The target is a winged helix-turn-helix domain-containing protein from Candidatus Bathyarchaeota, possibly just one domain of it. Its site is mostly helical, mixing aromatic and aliphatic side chains with charged ones. The binder is an antibody Fv. All structures and binding effects described here are predicted, and none has been measured.

Target sequence: MSITYTLMHMSVEEYAKEKLWPILVETVHAIVMYPHHKAYTREVILNEKPDITPAELAMRLKITLGEALVIMHELTEEKRVES

Starting design: VH: QVQLVQSGAEVKKPGSSVKVSCKTSGGDFDFFLINWVRQAPGQGPEWMGRVLLFYDLINYAQKFQGRITITADKSTSTAYMELSSLTSEDTAIYYCARLDLDGTVRGMEYWGQGTLVTVSS VL: QSVLTQPPSASGTPGQRVTISCSGSSSNIGKAGVNWYQHLPGTAPKLLMSSNDRRASGVPARFSGSKSGTSASLAISGLRSEDEADYYCASWDSSLDGWVFGGGTKLTVL

In silico complex, binder last:
């Protein structure tokens, strides 16, 4: 049984469960406004409210929770590497 | 190459106002975070405020609140800073400084040439 | 008085290493990154470093930065005569809700 045959028969639900985070990141990076929202979060929002949650960020920027999660995760990882 | 071109030097009397312009291009003006910073003789730089059009952001340093107005005009790619009720303590070089919202640099990446404002009677 | 504290001067000879310190507080350097600016008399300031240790575009690798607690440091190795300038640190201050700067360090290359 080849890996190719198995992938051809995976359902949408199986794809979503198996690769949720990498698929989300790829989707978010394709959003035109993503770089600007991320930079605005880093330069302005996190200085005003360092404890903002992803749900609050999504509401403030009027973006999806998925985009907010990716933005917050990436900024957290960037800060961890800095320190 | 990114350039910020400011209006020319001004000599003002106490009690008057000054409006300094900062013209810049090389991207989408809606996403330029434009700061204003001044430096008086013998002193360190002093942040005055900033504007960012897309997010409707205008912030003023507490020291200047009530005397400062920062505006921006996308059609001419120009930001303005107006300071009122001038005194001799406002004599300084006034800079605009720009950050592009592209995700990598923080603070004030590109600076204008400065505008000398001299306040004397 | 500037919010961030820098030594007013520093000096070194060509080829040597010089460090410039910047002292702040928990409301600025303790929470936020530190930027460094180089200012040559008669010119606009130039961003050297952002986020403590990230060199701006075109800045040579002999410039480096670090942060510990509420203090930061700019190091210049392989010192050159063109490095003679004023150097300013900056950070966002959460109490003042704005950028704060050091008073500057005049670097002399002997």

Numbering runs sequentially along each chain rather than by an antibody scheme. Binder residues are marked heavy-chain or light-chain, and unmarked residues are the target's. Each candidate is built on, and compared with, the template: the best design so far.

## Heavy-chain 104

What happens when heavy-chain threonine 104 goes to lysine? Computed binding is about the same, and the template stays. Both side chains only graze Arg42, so the swap probably has little to act on.

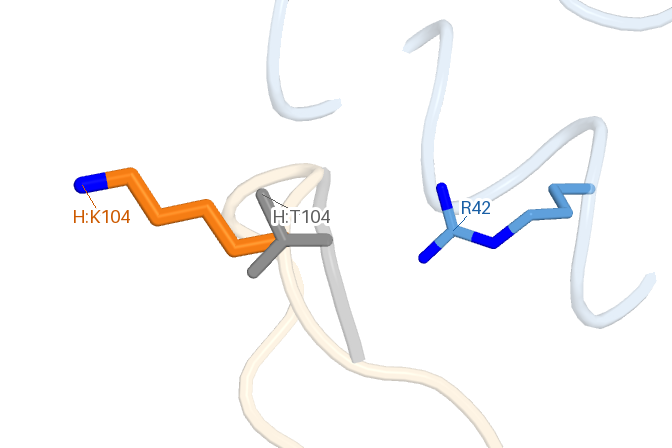
Heavy-chain threonine 104 to lysine near Arg42, with the old side chain gray, the new one orange and target residues blue. These views use one predicted model apiece and draw its polar contacts as dashes; only those that persist from model to model count as bonds in the text.

## Heavy-chain 50, 54 and 55

What about three heavy-chain swaps: arginine 50 to tyrosine, phenylalanine 54 to leucine and tyrosine 55 to aspartate? The candidate is far inferior by the score and is dropped. No reliable pose emerges. In the template, heavy-chain Arg50 skims Glu43 and Val44, and heavy-chain Phe54 rests on Met33. Heavy-chain Tyr55 hydrogen-bonds to His36 and His37 and lies against Tyr40 and Leu61. A charged aspartate may suit that greasy patch poorly, but no swap is isolated.

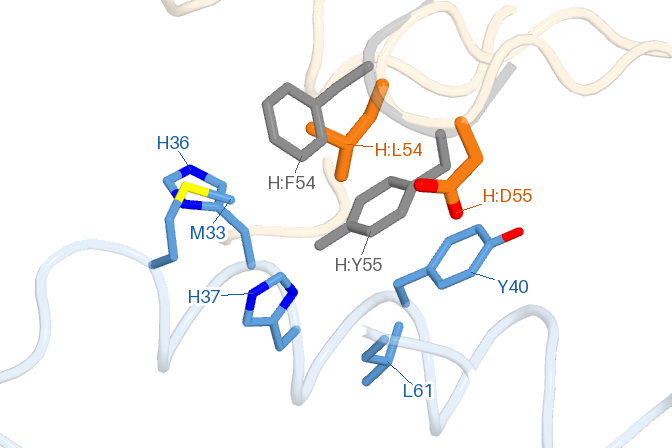
Heavy-chain tyrosine 55 to aspartate and phenylalanine 54 to leucine, laid onto the earlier pose near Met33, His36, His37, Tyr40 and Leu61.

## Heavy-chain 55, 57, 99 and 101

Suppose heavy-chain tyrosine 55, leucine 57 and leucine 101 all go to phenylalanine, and heavy-chain leucine 99 to tyrosine? Computed binding goes down, so the template stands. Heavy-chain 55 loses its hydrogen bonds, and heavy-chain 57 moves from Val44 to Tyr40 and Leu61. Heavy-chain Tyr99 bonds to the Glu43 backbone, and heavy-chain Phe101 adds Val44. But the pose shifts, costing contacts elsewhere with Met33, Arg42 and Asn47. Together, the rings may be too bulky.

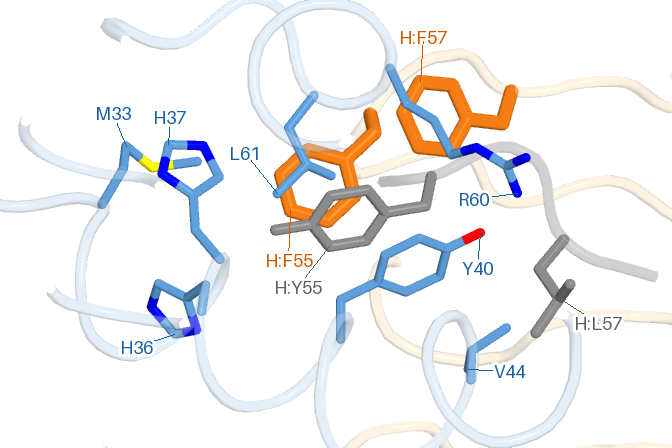
Heavy-chain tyrosine 55 and leucine 57, each to phenylalanine, with Met33, His36, His37, Tyr40, Val44 and Leu61.

## Heavy-chain 31 and 33, light-chain 51

How does the design fare with heavy-chain phenylalanine 31 and leucine 33 both to tryptophan, plus light-chain serine 51 to arginine? The trio is expected to reduce affinity sharply and is discarded. The model cannot place this binder with confidence. Originally, heavy-chain Phe31 covers Met33 and His36, heavy-chain Leu33 brushes Glu43 and Val44, and light-chain Ser51 brushes Glu82. All three grow, so crowding is a plausible cause.

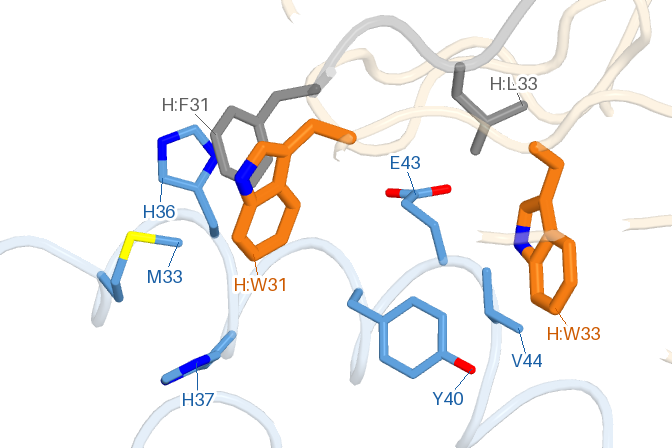
Heavy-chain phenylalanine 31 and leucine 33, each to tryptophan, with Met33, His36, Glu43 and Val44.

## Heavy-chain 28, 104 and 108

What comes of heavy-chain aspartate 28 to glutamate, threonine 104 to lysine and methionine 108 to lysine? Computed binding goes up, and all three enter the template. None of the new side chains holds a steady target contact, but the pose shifts. Heavy-chain Arg50 now forms a salt bridge with Glu48, heavy-chain Phe29 reaches His36 and heavy-chain Leu33 meets Val44. Heavy-chain Tyr55 gives up its backbone bonds and Tyr40. The benefit looks indirect, and since heavy-chain Lys104 alone made no difference, it presumably involves the other swaps.

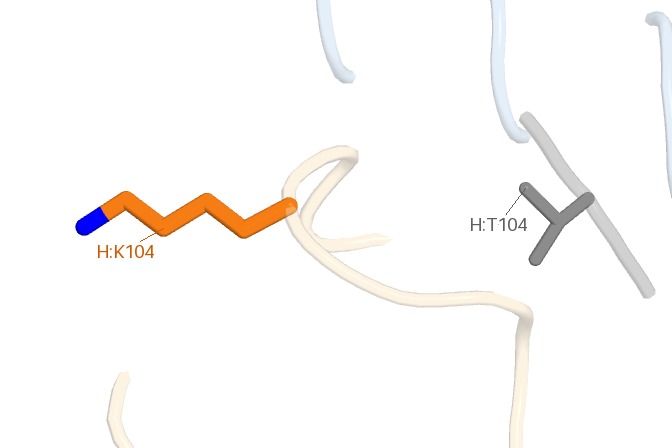
Heavy-chain threonine 104 to lysine, with the old binder laid onto the new pose and no target residue close enough to draw.

## Light-chain 92

How does light-chain tryptophan 92 to glutamate compare? It is far inferior by the score, and the tryptophan stays. The ring lies against Glu48, and its replacement puts a negative charge beside that carboxylate, so repulsion is the likely cause. Heavy-chain contacts with His36 and Val44 also disappear.

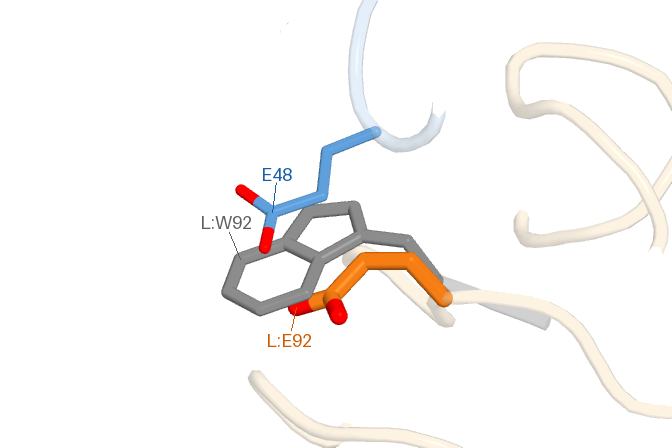
Light-chain tryptophan 92 to glutamate beside Glu48.

## Heavy-chain 29

What does heavy-chain phenylalanine 29 to glutamine do? Predicted affinity hardly moves, and the template is unchanged. The ring leans on His36, whereas glutamine finds no lasting partner, so that contact appears dispensable.

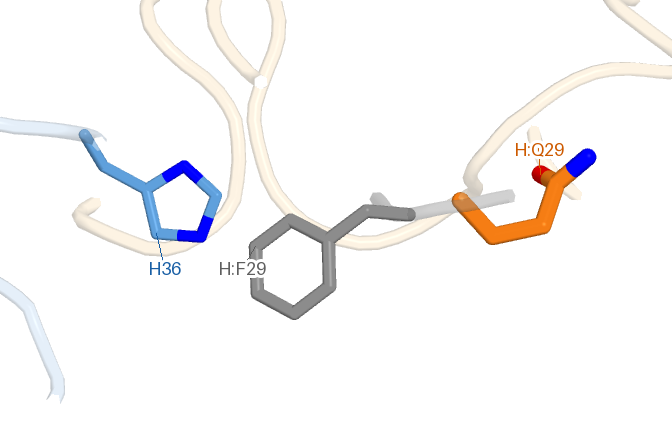
Heavy-chain phenylalanine 29 to glutamine near His36.

## Heavy-chain 54

And heavy-chain phenylalanine 54 to isoleucine? The two are level by the score, so phenylalanine remains. Isoleucine only just reaches Met33, where the ring made fuller contact, while heavy-chain Leu33 picks up Tyr40. The loss and gain may cancel.

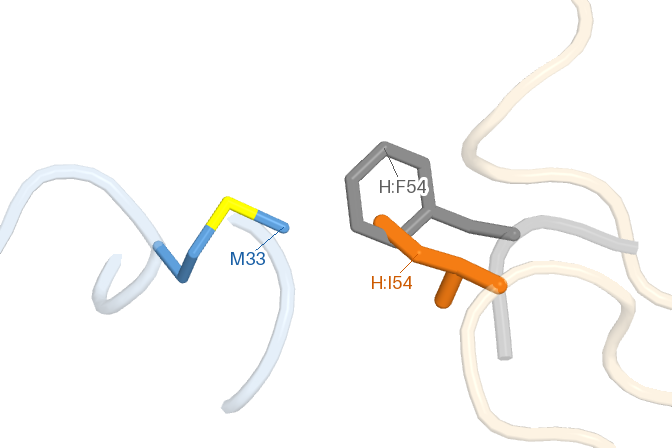
Heavy-chain phenylalanine 54 to isoleucine beside Met33.

## Light-chain 99

What follows from light-chain tryptophan 99 to phenylalanine? This swap is expected to reduce affinity and is left behind. Tryptophan both presses against Glu48 and hydrogen-bonds to it. Phenylalanine is smaller, lacks the ring NH and keeps no steady contact, suggesting that reach, the donor or both matter.

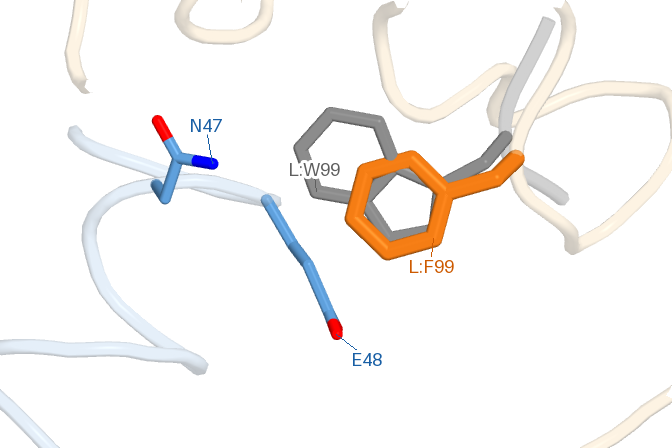
Light-chain tryptophan 99 to phenylalanine near Asn47 and Glu48.

## Heavy-chain 101

What if heavy-chain leucine 101 goes to asparagine? Computed binding holds steady, and the template keeps leucine. Leucine touches Ala39, Tyr40 and Glu43, with its backbone bonded to His36. Asparagine retains only Tyr40 but hydrogen-bonds to its backbone. Heavy-chain Phe54 and Tyr55 gain packing, perhaps making up the difference.

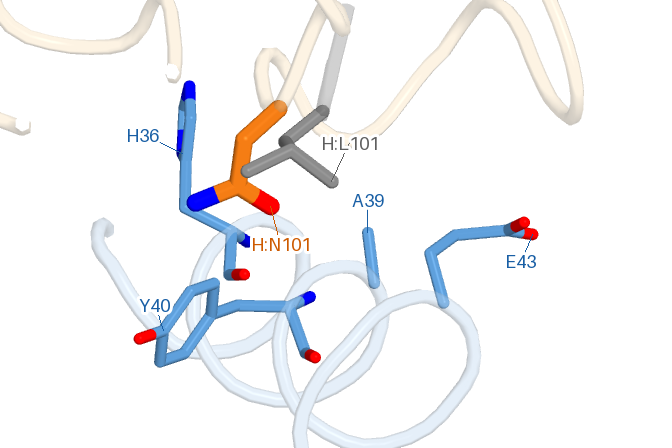
Heavy-chain leucine 101 to asparagine among His36, Ala39, Tyr40 and Glu43.

## Heavy-chain 52

Where does heavy-chain leucine 52 to tyrosine lead? It is expected to enhance affinity, and this candidate becomes the template. Both residues sit against Tyr40. Heavy-chain Phe54 gains His37, and heavy-chain Tyr55 trades His37 for Tyr40 and Leu61. Ring-to-ring contact may help, as may the resettled loop, although similar packing gains in the previous candidate brought no net benefit.

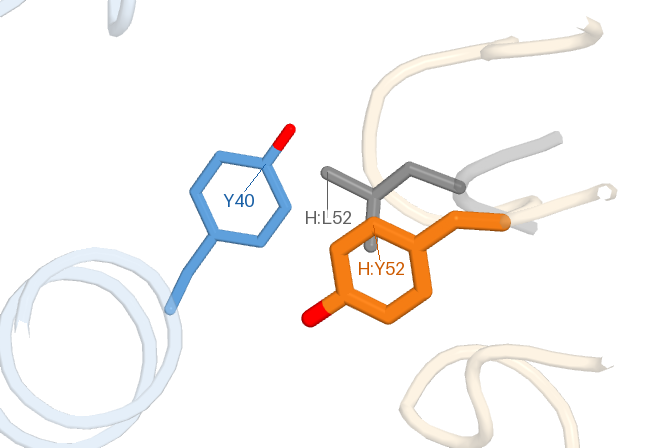
Heavy-chain leucine 52 to tyrosine against Tyr40.

## Heavy-chain 32, 52 and 55, light-chain 94

What is the effect of heavy-chain phenylalanine 32 to tyrosine, tyrosine 52 to leucine and tyrosine 55 to leucine, with light-chain serine 94 to aspartate? The candidate is superior by the score, and all four carry forward, undoing the previous swap. The leucines preserve the tyrosines' contacts: Tyr40 for both, and Leu61 for heavy-chain 55. Heavy-chain 32 and light-chain 94 have no steady target contact before or after.

Elsewhere, heavy-chain Leu57 joins in on Tyr40 and the heavy-chain Leu101 backbone bonds to His36, while backbone bonds to Arg42 are lost. Leucines may fit more compactly around Tyr40, but no single swap can take the credit.

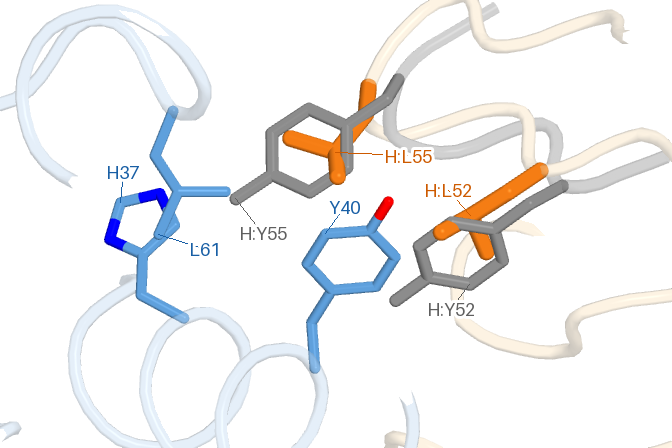
Heavy-chain tyrosines 55 and 52, each to leucine, with His37, Tyr40 and Leu61.

## Heavy-chain 99

What happens with heavy-chain leucine 99 to tryptophan? Computed binding goes down, so leucine is retained. Leucine only skims Glu43 and Val44, whereas tryptophan presses on Glu43. Extra contact need not help: a large ring may crowd the loop or cut that carboxylate off from water.

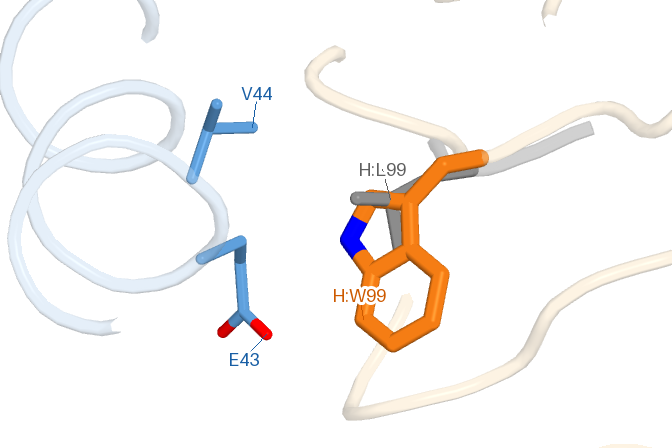
Heavy-chain leucine 99 to tryptophan near Glu43 and Val44.

## Light-chain 34

How about light-chain valine 34 to leucine? No real change in affinity is predicted, and the template stands. Either residue makes only glancing contact with Asn47, so the added carbon probably has nothing to grip.

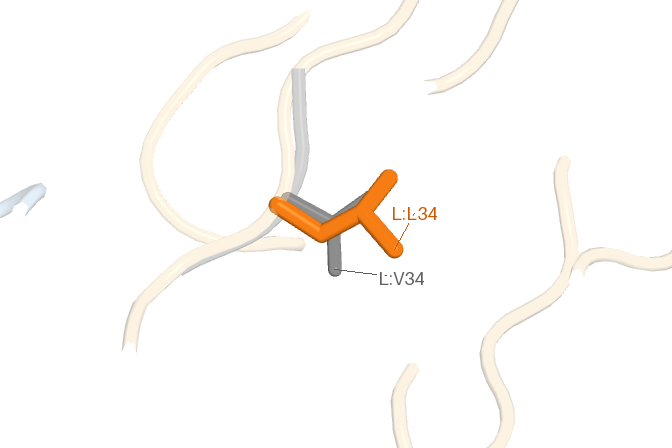
Light-chain valine 34 to leucine, with no target residue close enough to draw.

## Heavy-chain 54 and 103, light-chain 92

Suppose heavy-chain phenylalanine 54 to isoleucine and glycine 103 to serine come with light-chain tryptophan 92 to leucine? Computed binding goes down steeply, and none is kept. Heavy-chain Phe54 now spans Met33, His36 and His37, but isoleucine holds only His36. Heavy-chain Ser103 gains Pro35 and a backbone bond to Arg42, while light-chain Leu92 still meets Glu48. Other contacts with Met33, His36 and Leu61 vanish. Isoleucine was tolerated on an earlier template, so either the ring matters more now or the other swaps contribute, perhaps through the lost flexibility of glycine.

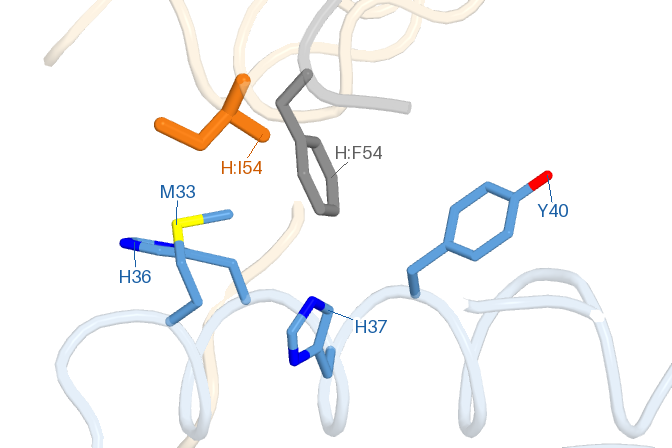
Heavy-chain phenylalanine 54 to isoleucine with Met33, His36, His37 and Tyr40.

## Heavy-chain 31 and 99, light-chain 32 and 33

What results from heavy-chain phenylalanine 31 to alanine and leucine 99 to phenylalanine, with light-chain alanine 32 to valine and glycine 33 to serine? The set is far inferior by the score and is set aside. Heavy-chain Ala31 loses Met33 and scarcely reaches His36, and heavy-chain Phe99 presses on Glu43, as tryptophan did. Light-chain Val32 extends from Glu48 to Asn47 and Pro50, but light-chain Ser33 forfeits the glycine's backbone-to-backbone bond with Asn47. Heavy-chain backbone bonds to His36 and Glu43 also go. Several losses probably add up.

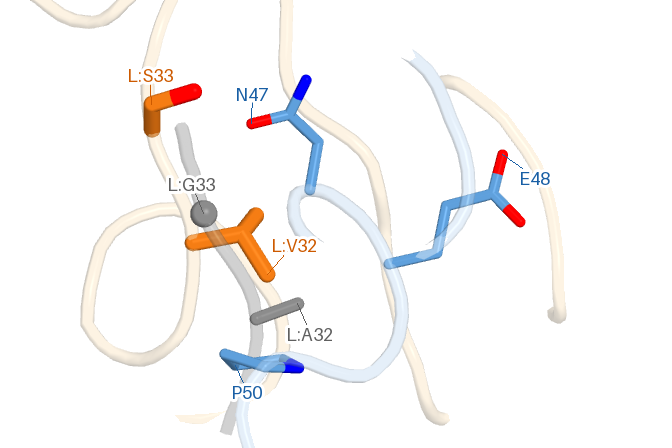
Light-chain alanine 32 to valine and glycine 33 to serine near Asn47, Glu48 and Pro50.

## Light-chain 92 again

What does light-chain tryptophan 92 to alanine do? Computed binding is essentially unchanged, and the template keeps tryptophan. Alanine still touches Glu48, although heavy-chain Leu57 slips off Tyr40. The ring seems unnecessary, which supports charge, rather than lost bulk, as the trouble with glutamate here.

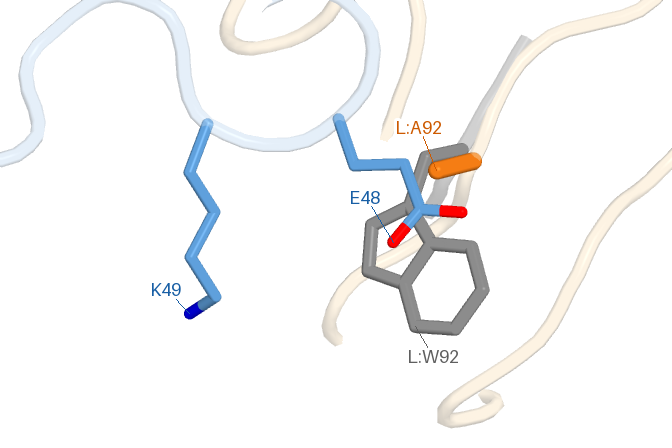
Light-chain tryptophan 92 to alanine near Glu48 and Lys49.

## What the predictions favor

The best design is the current template, far superior to the start by the score and with a confidently modelled interface. It differs by heavy-chain Glu28, Tyr32, Leu55, Lys104 and Lys108, and light-chain Asp94. Of these, only heavy-chain Leu55 steadily touches the target.

Final design: VH: QVQLVQSGAEVKKPGSSVKVSCKTSGGEFDFYLINWVRQAPGQGPEWMGRVLLFLDLINYAQKFQGRITITADKSTSTAYMELSSLTSEDTAIYYCARLDLDGKVRGKEYWGQGTLVTVSS VL: QSVLTQPPSASGTPGQRVTISCSGSSSNIGKAGVNWYQHLPGTAPKLLMSSNDRRASGVPARFSGSKSGTSASLAISGLRSEDEADYYCASWDDSLDGWVFGGGTKLTVL

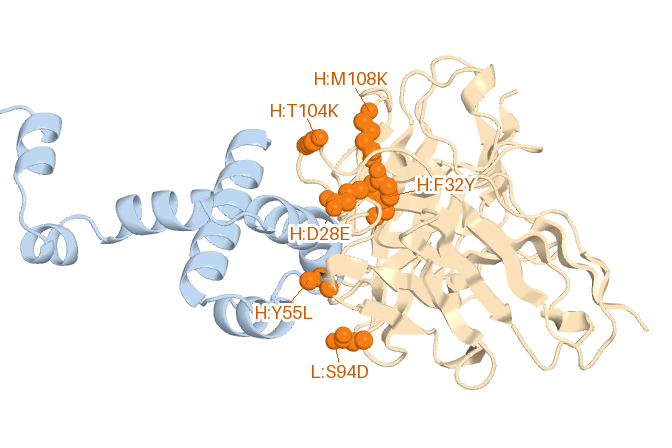
The final complex, with the target pale blue, the binder pale orange and side chains that differ from the start as orange spheres.

The predictions favor hydrophobic cover over one part of the site: heavy-chain Phe31 and Phe54 on Met33 and His36, and leucines at heavy-chain 52, 55, 57 and 101 around Tyr40. There is some latitude, since tyrosine works at heavy-chain 52 and asparagine is tolerated at heavy-chain 101.

The acidic part is matched by hydrogen-bond donors and positive charges. Light-chain Trp99 at Glu48 has direct support from a single swap. The final model also pairs heavy-chain Arg50 with Glu48, light-chain Arg54 with Glu43, and heavy-chain Arg106 with Glu78 and Glu82, though those salt bridges are not tested singly. Light-chain Gly33 and heavy-chain Gly107 supply backbone bonds to Asn47 and Glu43.

The predictions argue against negative charge at light-chain 92, where either tryptophan or alanine serves, and against aromatic bulk at heavy-chain 99, where every candidate with a ring does worse. They also advise caution in enlarging several interface side chains at once or replacing glycines that lie close to the target.